Side-chain changes in a minibinder against a DUF2336 protein

The surface covered by this binder was a largely helical patch of a DUF2336 domain-containing protein from Alphaproteobacteria. Leucines, isoleucines and aromatic residues made much of it hydrophobic, while charged side chains and exposed backbone offered polar partners.

The target sequence was: MLLGDLIARFDDEAVASETLLRLGDLRLVAAMRAGAEETGLTLGAYARVIIRHYADTAPDDEWTQLMGLLSRAEDPGAACLMRAFAYTLAEEPKEAR

The starting binder, 87 residues long, was: SRVEKIKKTIKLNIEQARQVAINRAEQKGEETRKKVLKEVKEAYEELEKDAEEIFKKIATEEEAKEALKKFRFIFLLVIILISALYN

Co-folded model of the target and the binder:
Amino acid sequence: MLLGDLIARFDDEAVASETLLRLGDLRLVAAMRAGAEETGLTLGAYARVIIRHYADTAPDDEWTQLMGLLSRAEDPGAACLMRAFAYTLAEEPKEAR
Amino acid sequence: SRVEKIKKTIKLNIEQARQVAINRAEQKGEETRKKVLKEVKEAYEELEKDAEEIFKKIATEEEAKEALKKFRFIFLLVIILISALYN
């Protein structure tokens, strides 16, 4: 499987949604669904937006902390996603999720 | 120099992501996981090649910063996808 093929799979909403569910963190997925609904996005599209925002804007200090977290995480995929989601919430003005 | 520092950061992040994915796959240690490890290695070799090609085209610090953002996005997606695939 080529890297481009792997990334392109995440553009498919069904694949993206299944990928998130297969990570197994159902509380995270439920919270993300609420965020997606508030923003008018599908779950998969919301996941791409928060990951993109994190990658685009997170300072180097945040990335250093992320790398440390991932090196010791039992589920690095869920850890990445949770970190990006929390980062997005922290930047939004005092909104309940 | 700033451009070269950013290029080194991209290479470091790619290597870190590769190690995370390999370590995760090896923790499960099953013979049926050989294909997953091969795909991980192939994916990160491709990512390194893509980075080298982009590095040849970077002339300014702004271009280097944009490349860093793109590779960090790809890095996060790859870790998420491999973790889910491995689950």

The binder's third helix supplied most of the interface, lying against target residues that included Phe10, Ile51, Trp63 and Cys80. Its first helix reached the target's Met67, Leu70 and Pro76, and its second lay beside the target's N-terminus. All structures and effects on binding described here came from computation, not from experiment. Each mutant was compared with the parent, meaning the best design up to that point.

The first mutant carried Ile79Tyr in the binder's third helix, where isoleucine had rested against the target's Pro76 and Cys80. The change was predicted to be tolerated but brought no gain, so the starting design remained the parent. Tyrosine kept Cys80 and exchanged Pro76 for Leu70, while the binder's Phe75 lost the target's Trp63 and Met67. The ring seemed to find room at a neighbor's expense.

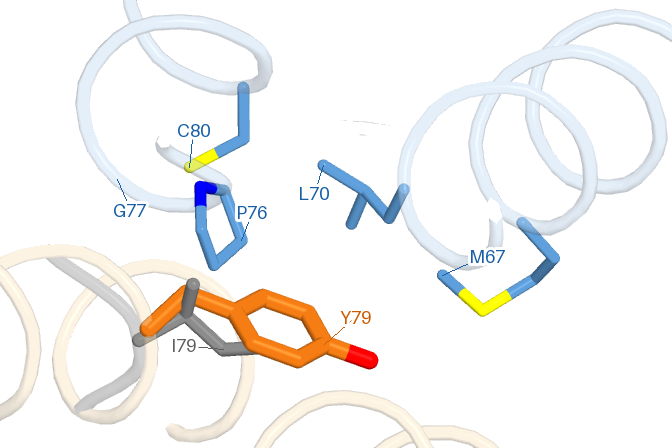
Ile79Tyr is shown near the target's Leu70, Pro76 and Cys80, with the old side chain in gray, the new one in orange and target residues in blue. Here and below, any dashes link polar atoms that lie close in one sampled model; the text follows the consensus of the predictions, so the two can differ.

One turn along the helix, Ser83Ile replaced a serine that hydrogen-bonded to the backbone of the target's Gly77. The predicted effect was neutral, and serine stayed. Isoleucine lay against the target's Pro76 and Gly77, so nonpolar contact may have made up for the missing hydrogen bond.

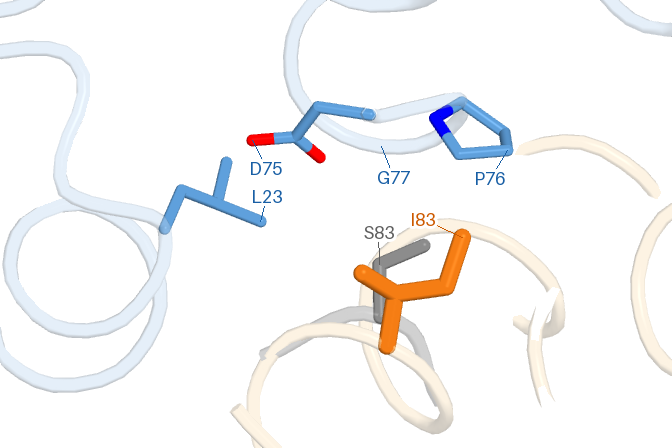
Ser83Ile is shown beside the target's Pro76 and Gly77.

Lys69Arg altered a residue early in the third helix that leaned on the target's Asp56. It was predicted to make little difference and was not kept. Arginine touched the same aspartate, as might be expected when one long, positive side chain replaces another.

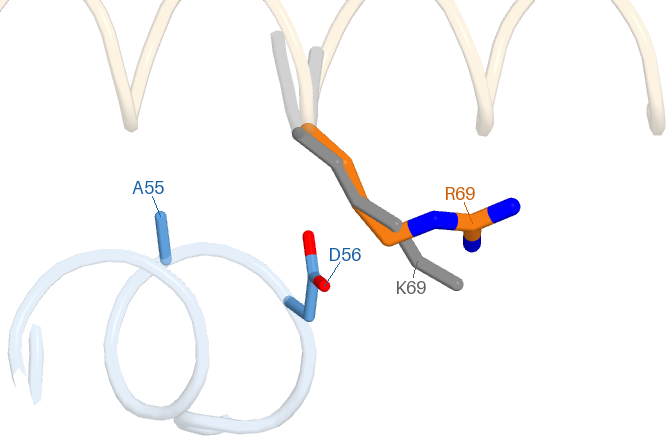
Lys69Arg is shown with the target's Ala55 and Asp56.

Arg72Met replaced a third-helix arginine that lay against the target's Ala55 and Trp63 and formed a salt bridge with its Asp60. This change was predicted to be damaging, and the parent stood. Methionine retained only the Trp63 contact. It can mimic arginine's nonpolar stem but not its charged tip, which suggested that the salt bridge mattered.

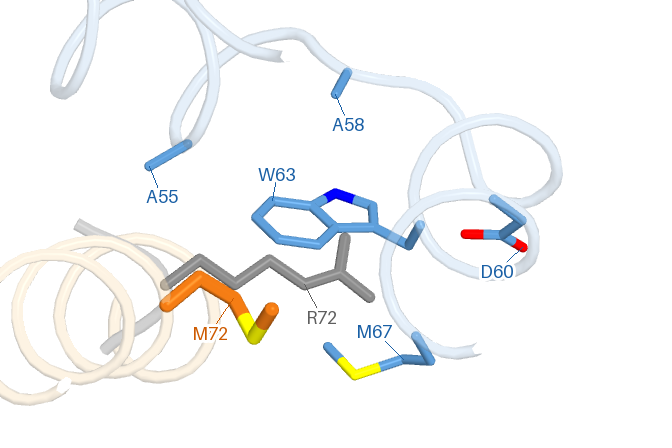
Arg72Met is shown among the target's Ala55, Asp60 and Trp63.

In the middle of the same helix, Leu76Ile reshaped a side chain nestled among the target's Ile51, Trp63 and Cys80. The swap was predicted to be tolerated, without displacing the parent. Isoleucine held those partners and added Tyr54, so this hydrophobic site apparently accepted either branching pattern.

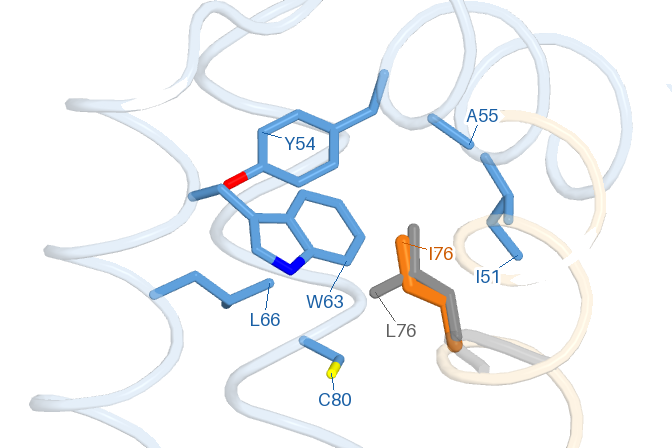
Leu76Ile is shown with the target's Ile51, Tyr54, Trp63 and Cys80.

On the second helix, Glu39Trp replaced a glutamate that only grazed the target's Met1. The prediction was essentially unchanged, and glutamate was retained. Tryptophan found no lasting contact with the target, which probably left its large ring with little to contribute.

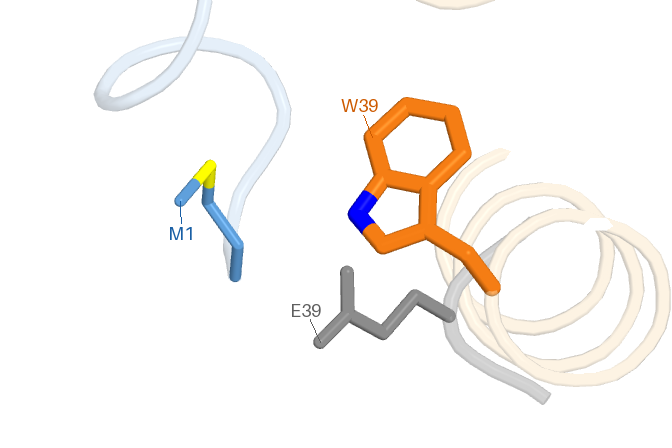
Glu39Trp is shown with the target's Met1.

Leu81Ala shortened a third-helix side chain that touched the target's Leu6, Phe10 and Thr19. It was predicted to be advantageous, and this mutant became the parent. Alanine itself reached only Leu6, but contacts appeared elsewhere: the binder's Ile80, Phe73 and Glu39 met the target's Phe10, Arg48 and Met1, respectively. Leucine may have been propping the surfaces apart. A residue can touch several partners and still be too large for its place.

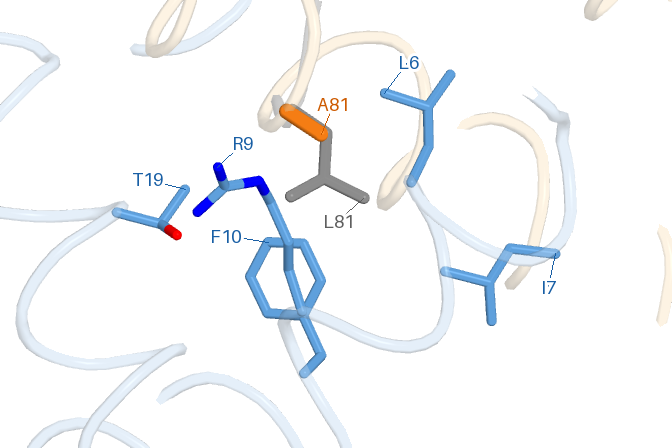
Leu81Ala is shown facing the target's Leu6, Phe10 and Thr19.

On the parent now carrying Ala81, Ser83Tyr again removed the serine that bonded to the backbone of the target's Gly77. The change was predicted to be damaging and was dropped. Tyrosine touched only Pro76, and the binder's Phe73 and Ala84 lost the target's Arg48 and Arg22, respectively. Since isoleucine had given up the same hydrogen bond without evident cost, albeit on the earlier parent, the ring's bulk was the likelier problem.

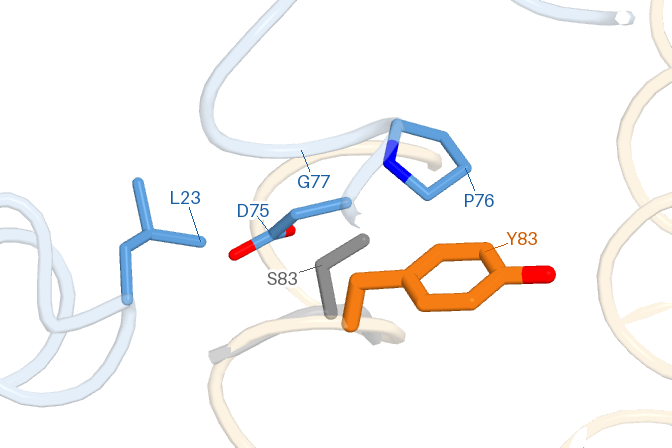
Ser83Tyr is shown near the target's Asp75, Pro76 and Gly77.

Ile80Phe changed a third-helix residue surrounded by the target's Phe10, Ile51, Gly77, Cys80 and Leu81. It was predicted to be severely damaging, so isoleucine stayed. The ring reached the target's Thr19, Leu20 and Leu23 but left Ile51 and Cys80, and contacts as far away as the binder's Glu46 and Arg72 were lost. Fitting a rigid ring into this pocket probably disturbed the seating of the binder.

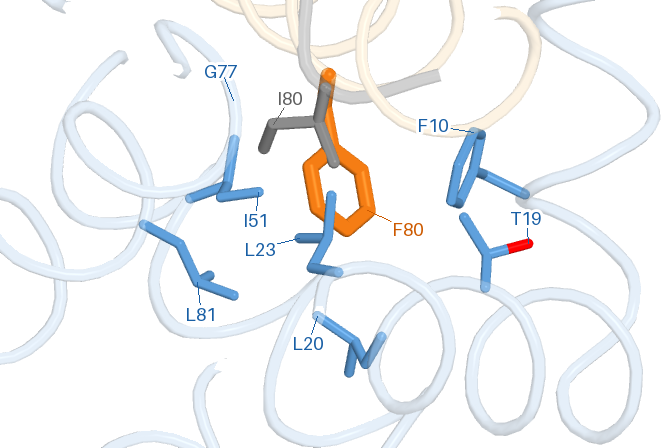
Ile80Phe is shown among the target's Phe10, Thr19, Leu23, Ile51 and Leu81.

Near the end of the third helix, Ala84Asp put a charge where alanine had touched the target's Thr19, Arg22 and Leu23. The change was predicted to be tolerated, though it was not carried forward. Aspartate formed salt bridges with the target's Arg9 and Arg22 but also sat near its negatively charged Glu18, and the binder's Asn87 lost its hydrogen bonds to the target backbone. The gains and losses plausibly canceled.

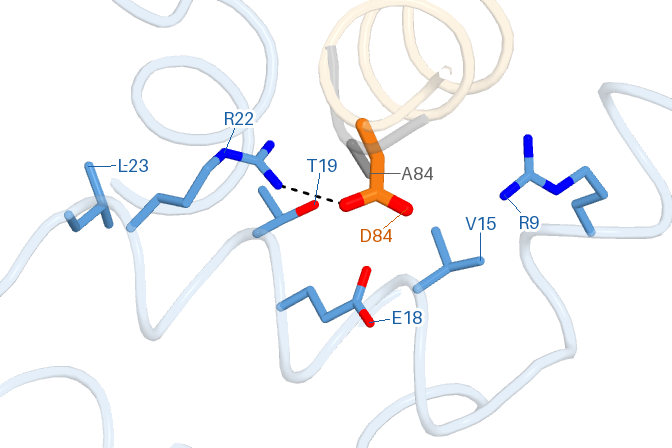
Ala84Asp is shown with the target's Arg9, Glu18 and Arg22.

Phe75Arg replaced a third-helix ring that lay against the target's Trp63 and Met67. The predicted effect was strongly damaging, and the parent was kept. Arginine only brushed those residues, while the binder's Gln16 also lost hold of Met67. A charged group was probably a poor match for this nonpolar patch.

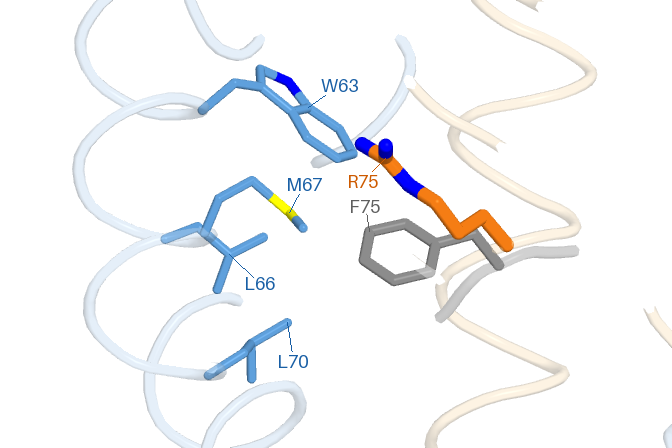
Phe75Arg is shown beside the target's Trp63 and Met67.

Arg72Trp returned to the arginine that touched the target's Ala55 and Trp63 and paired with its Asp60. This change was predicted to be highly damaging and was discarded. Tryptophan spread across the target's Tyr54, Ala55, Trp63 and Leu66 but could form no salt bridge. Together with the methionine mutant, this suggested that hydrophobic contact could not stand in for the charge pair, and the ring's size may have added to the cost.

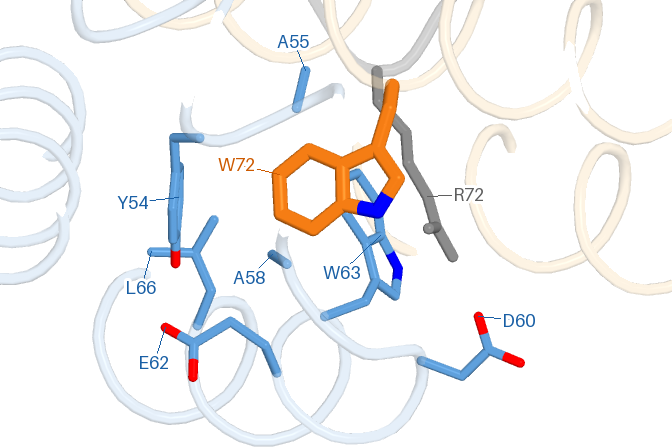
Arg72Trp is shown with the target's Tyr54, Asp60, Trp63 and Leu66.

In the second helix, Ala43Thr enlarged an alanine that scarcely reached the target's Leu3 and Leu6. It was predicted to be neutral, leaving the parent in place. Threonine made only glancing contact with Leu3 and apparently added no useful packing.

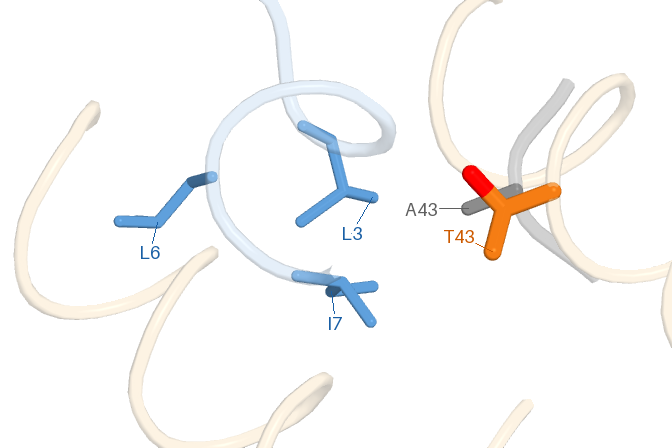
Ala43Thr is shown near the target's Leu3, Leu6 and Ile7.

Ala43Val changed the same alanine at the fringe of the target's Leu3 and Leu6. The change was predicted to be advantageous, and Val43 joined Ala81 in the parent. Valine settled against Leu6. It is close to threonine in size and shape but has a methyl group in place of the hydroxyl, so the benefit likely came from presenting a wholly nonpolar surface to the leucine.

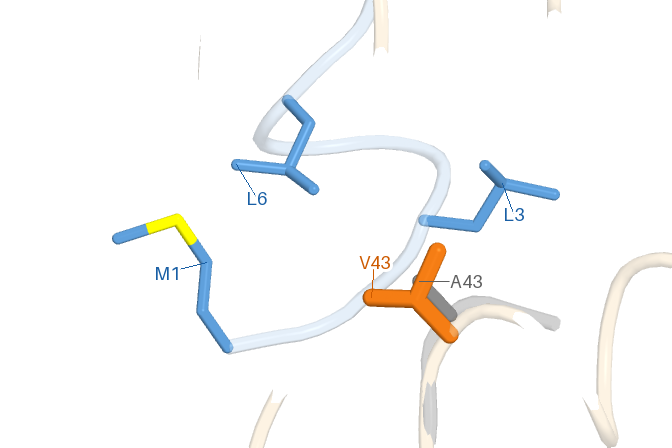
Ala43Val is shown near the target's Met1, Leu3 and Leu6.

Ala84Trp replaced the alanine lying against the target's Thr19, Arg22 and Leu23. It was predicted to be very damaging, and alanine remained. Tryptophan kept Thr19 and reached Phe10, but the binder's Glu39, Leu47 and Ile82 lost contacts with the target's N-terminal residues. A site that had accepted the modestly sized aspartate seemed unable to take so large a ring without shifting the interface.

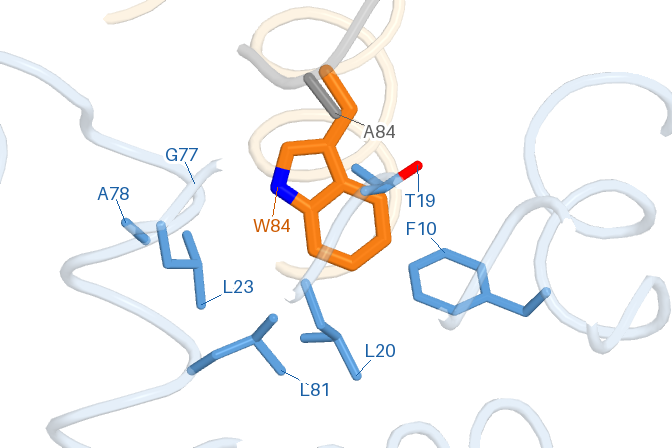
Ala84Trp is shown among the target's Phe10, Thr19 and Leu23.

Phe75Leu changed a ring whose only steady partner in this parent was the target's Trp63. The predicted effect was advantageous, and Leu75 was carried forward with Val43 and Ala81. Leucine kept the Trp63 contact, while the binder's Ile79 gained the target's Leu70 and Ala81 gained its Phe10, although Ala84 lost its Arg22. A smaller side chain that, unlike arginine, remained hydrophobic may have let the helix sit more snugly.

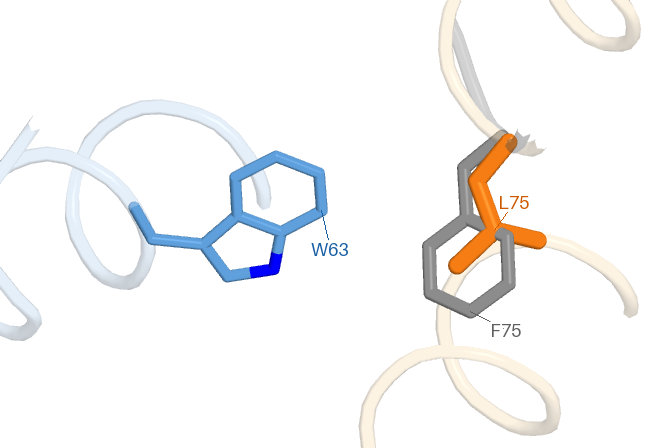
Phe75Leu is shown beside the target's Trp63.

Glu42Val replaced a second-helix glutamate in faint contact with the target's Met1. It was predicted to be tolerated and was not adopted. Valine merely skimmed the target's Met1 and Leu2, suggesting that this position was too peripheral for the change to count.

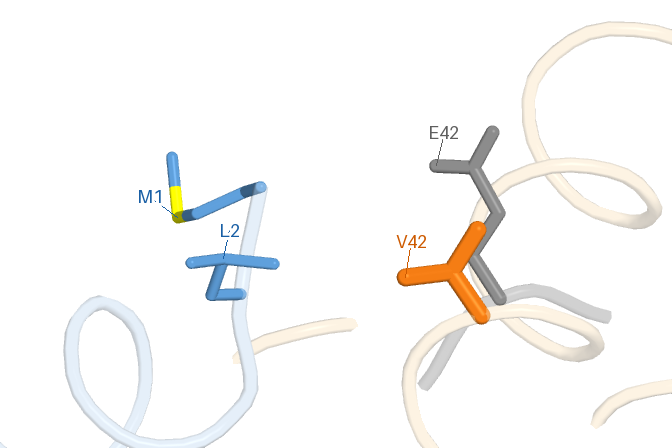
Glu42Val is shown with the target's Met1 and Leu2.

Ile80Glu introduced an acid where isoleucine now touched the target's Phe10, Leu23, Ile51, Gly77, Cys80 and Leu81. The change was predicted to be severely damaging, and the parent stood. Glutamate kept Phe10, Ile51 and Gly77 and hydrogen-bonded to the backbone of the target's Leu81, but it lost Leu23 and Cys80. That bond probably could not repay the cost of stripping water from a carboxylate in a hydrophobic pocket.

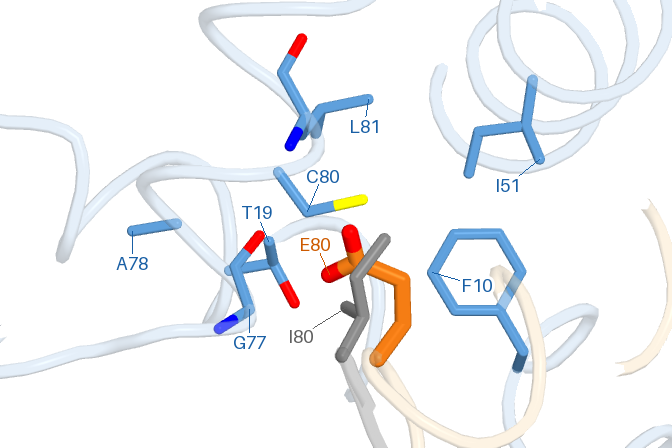
Ile80Glu is shown among the target's Phe10, Ile51, Gly77 and Leu81.

The best design of the series combined Ala43Val, Phe75Leu and Leu81Ala. Together these changes were predicted to be highly advantageous relative to the start, and the interface was modelled with confidence.

Its sequence was: SRVEKIKKTIKLNIEQARQVAINRAEQKGEETRKKVLKEVKEVYEELEKDAEEIFKKIATEEEAKEALKKFRFILLLVIIAISALYN

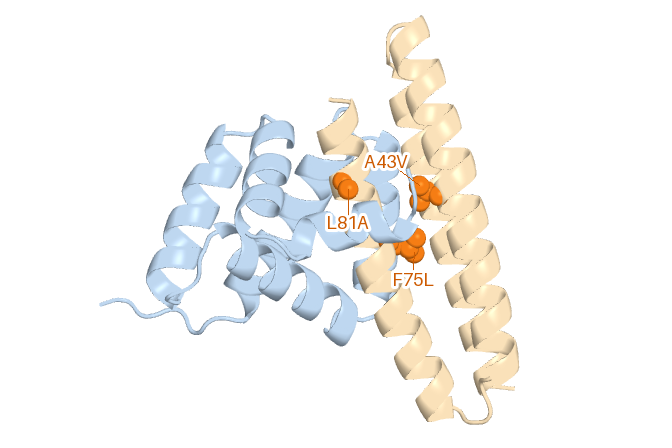
The whole final complex is shown with the target in pale blue, the binder in pale orange and the binder's Val43, Leu75 and Ala81 as orange spheres.

Against this target, the predictions favored a closely fitted hydrophobic face on the binder's third helix, with Phe73, Leu76, Leu77 and Ile80 gathered around the target's Ile51. Position 80 was best served by isoleucine, position 76 took either leucine or isoleucine, and smaller nonpolar residues were preferred at 75 (leucine) and 81 (alanine). On the second helix, valine at 43 supplied a nonpolar partner for the target's Leu6. Among the polar positions, the predictions favored arginine at 72, paired with the target's Asp60, while position 83 accepted either a hydrogen-bonding serine or an isoleucine. The changes tried at 39, 42, 69 and 79 mattered little. The things to avoid, by these predictions, were aromatic bulk at 80, 83 and 84, charge at the hydrophobic positions 75 and 80, and loss of the positive charge at 72.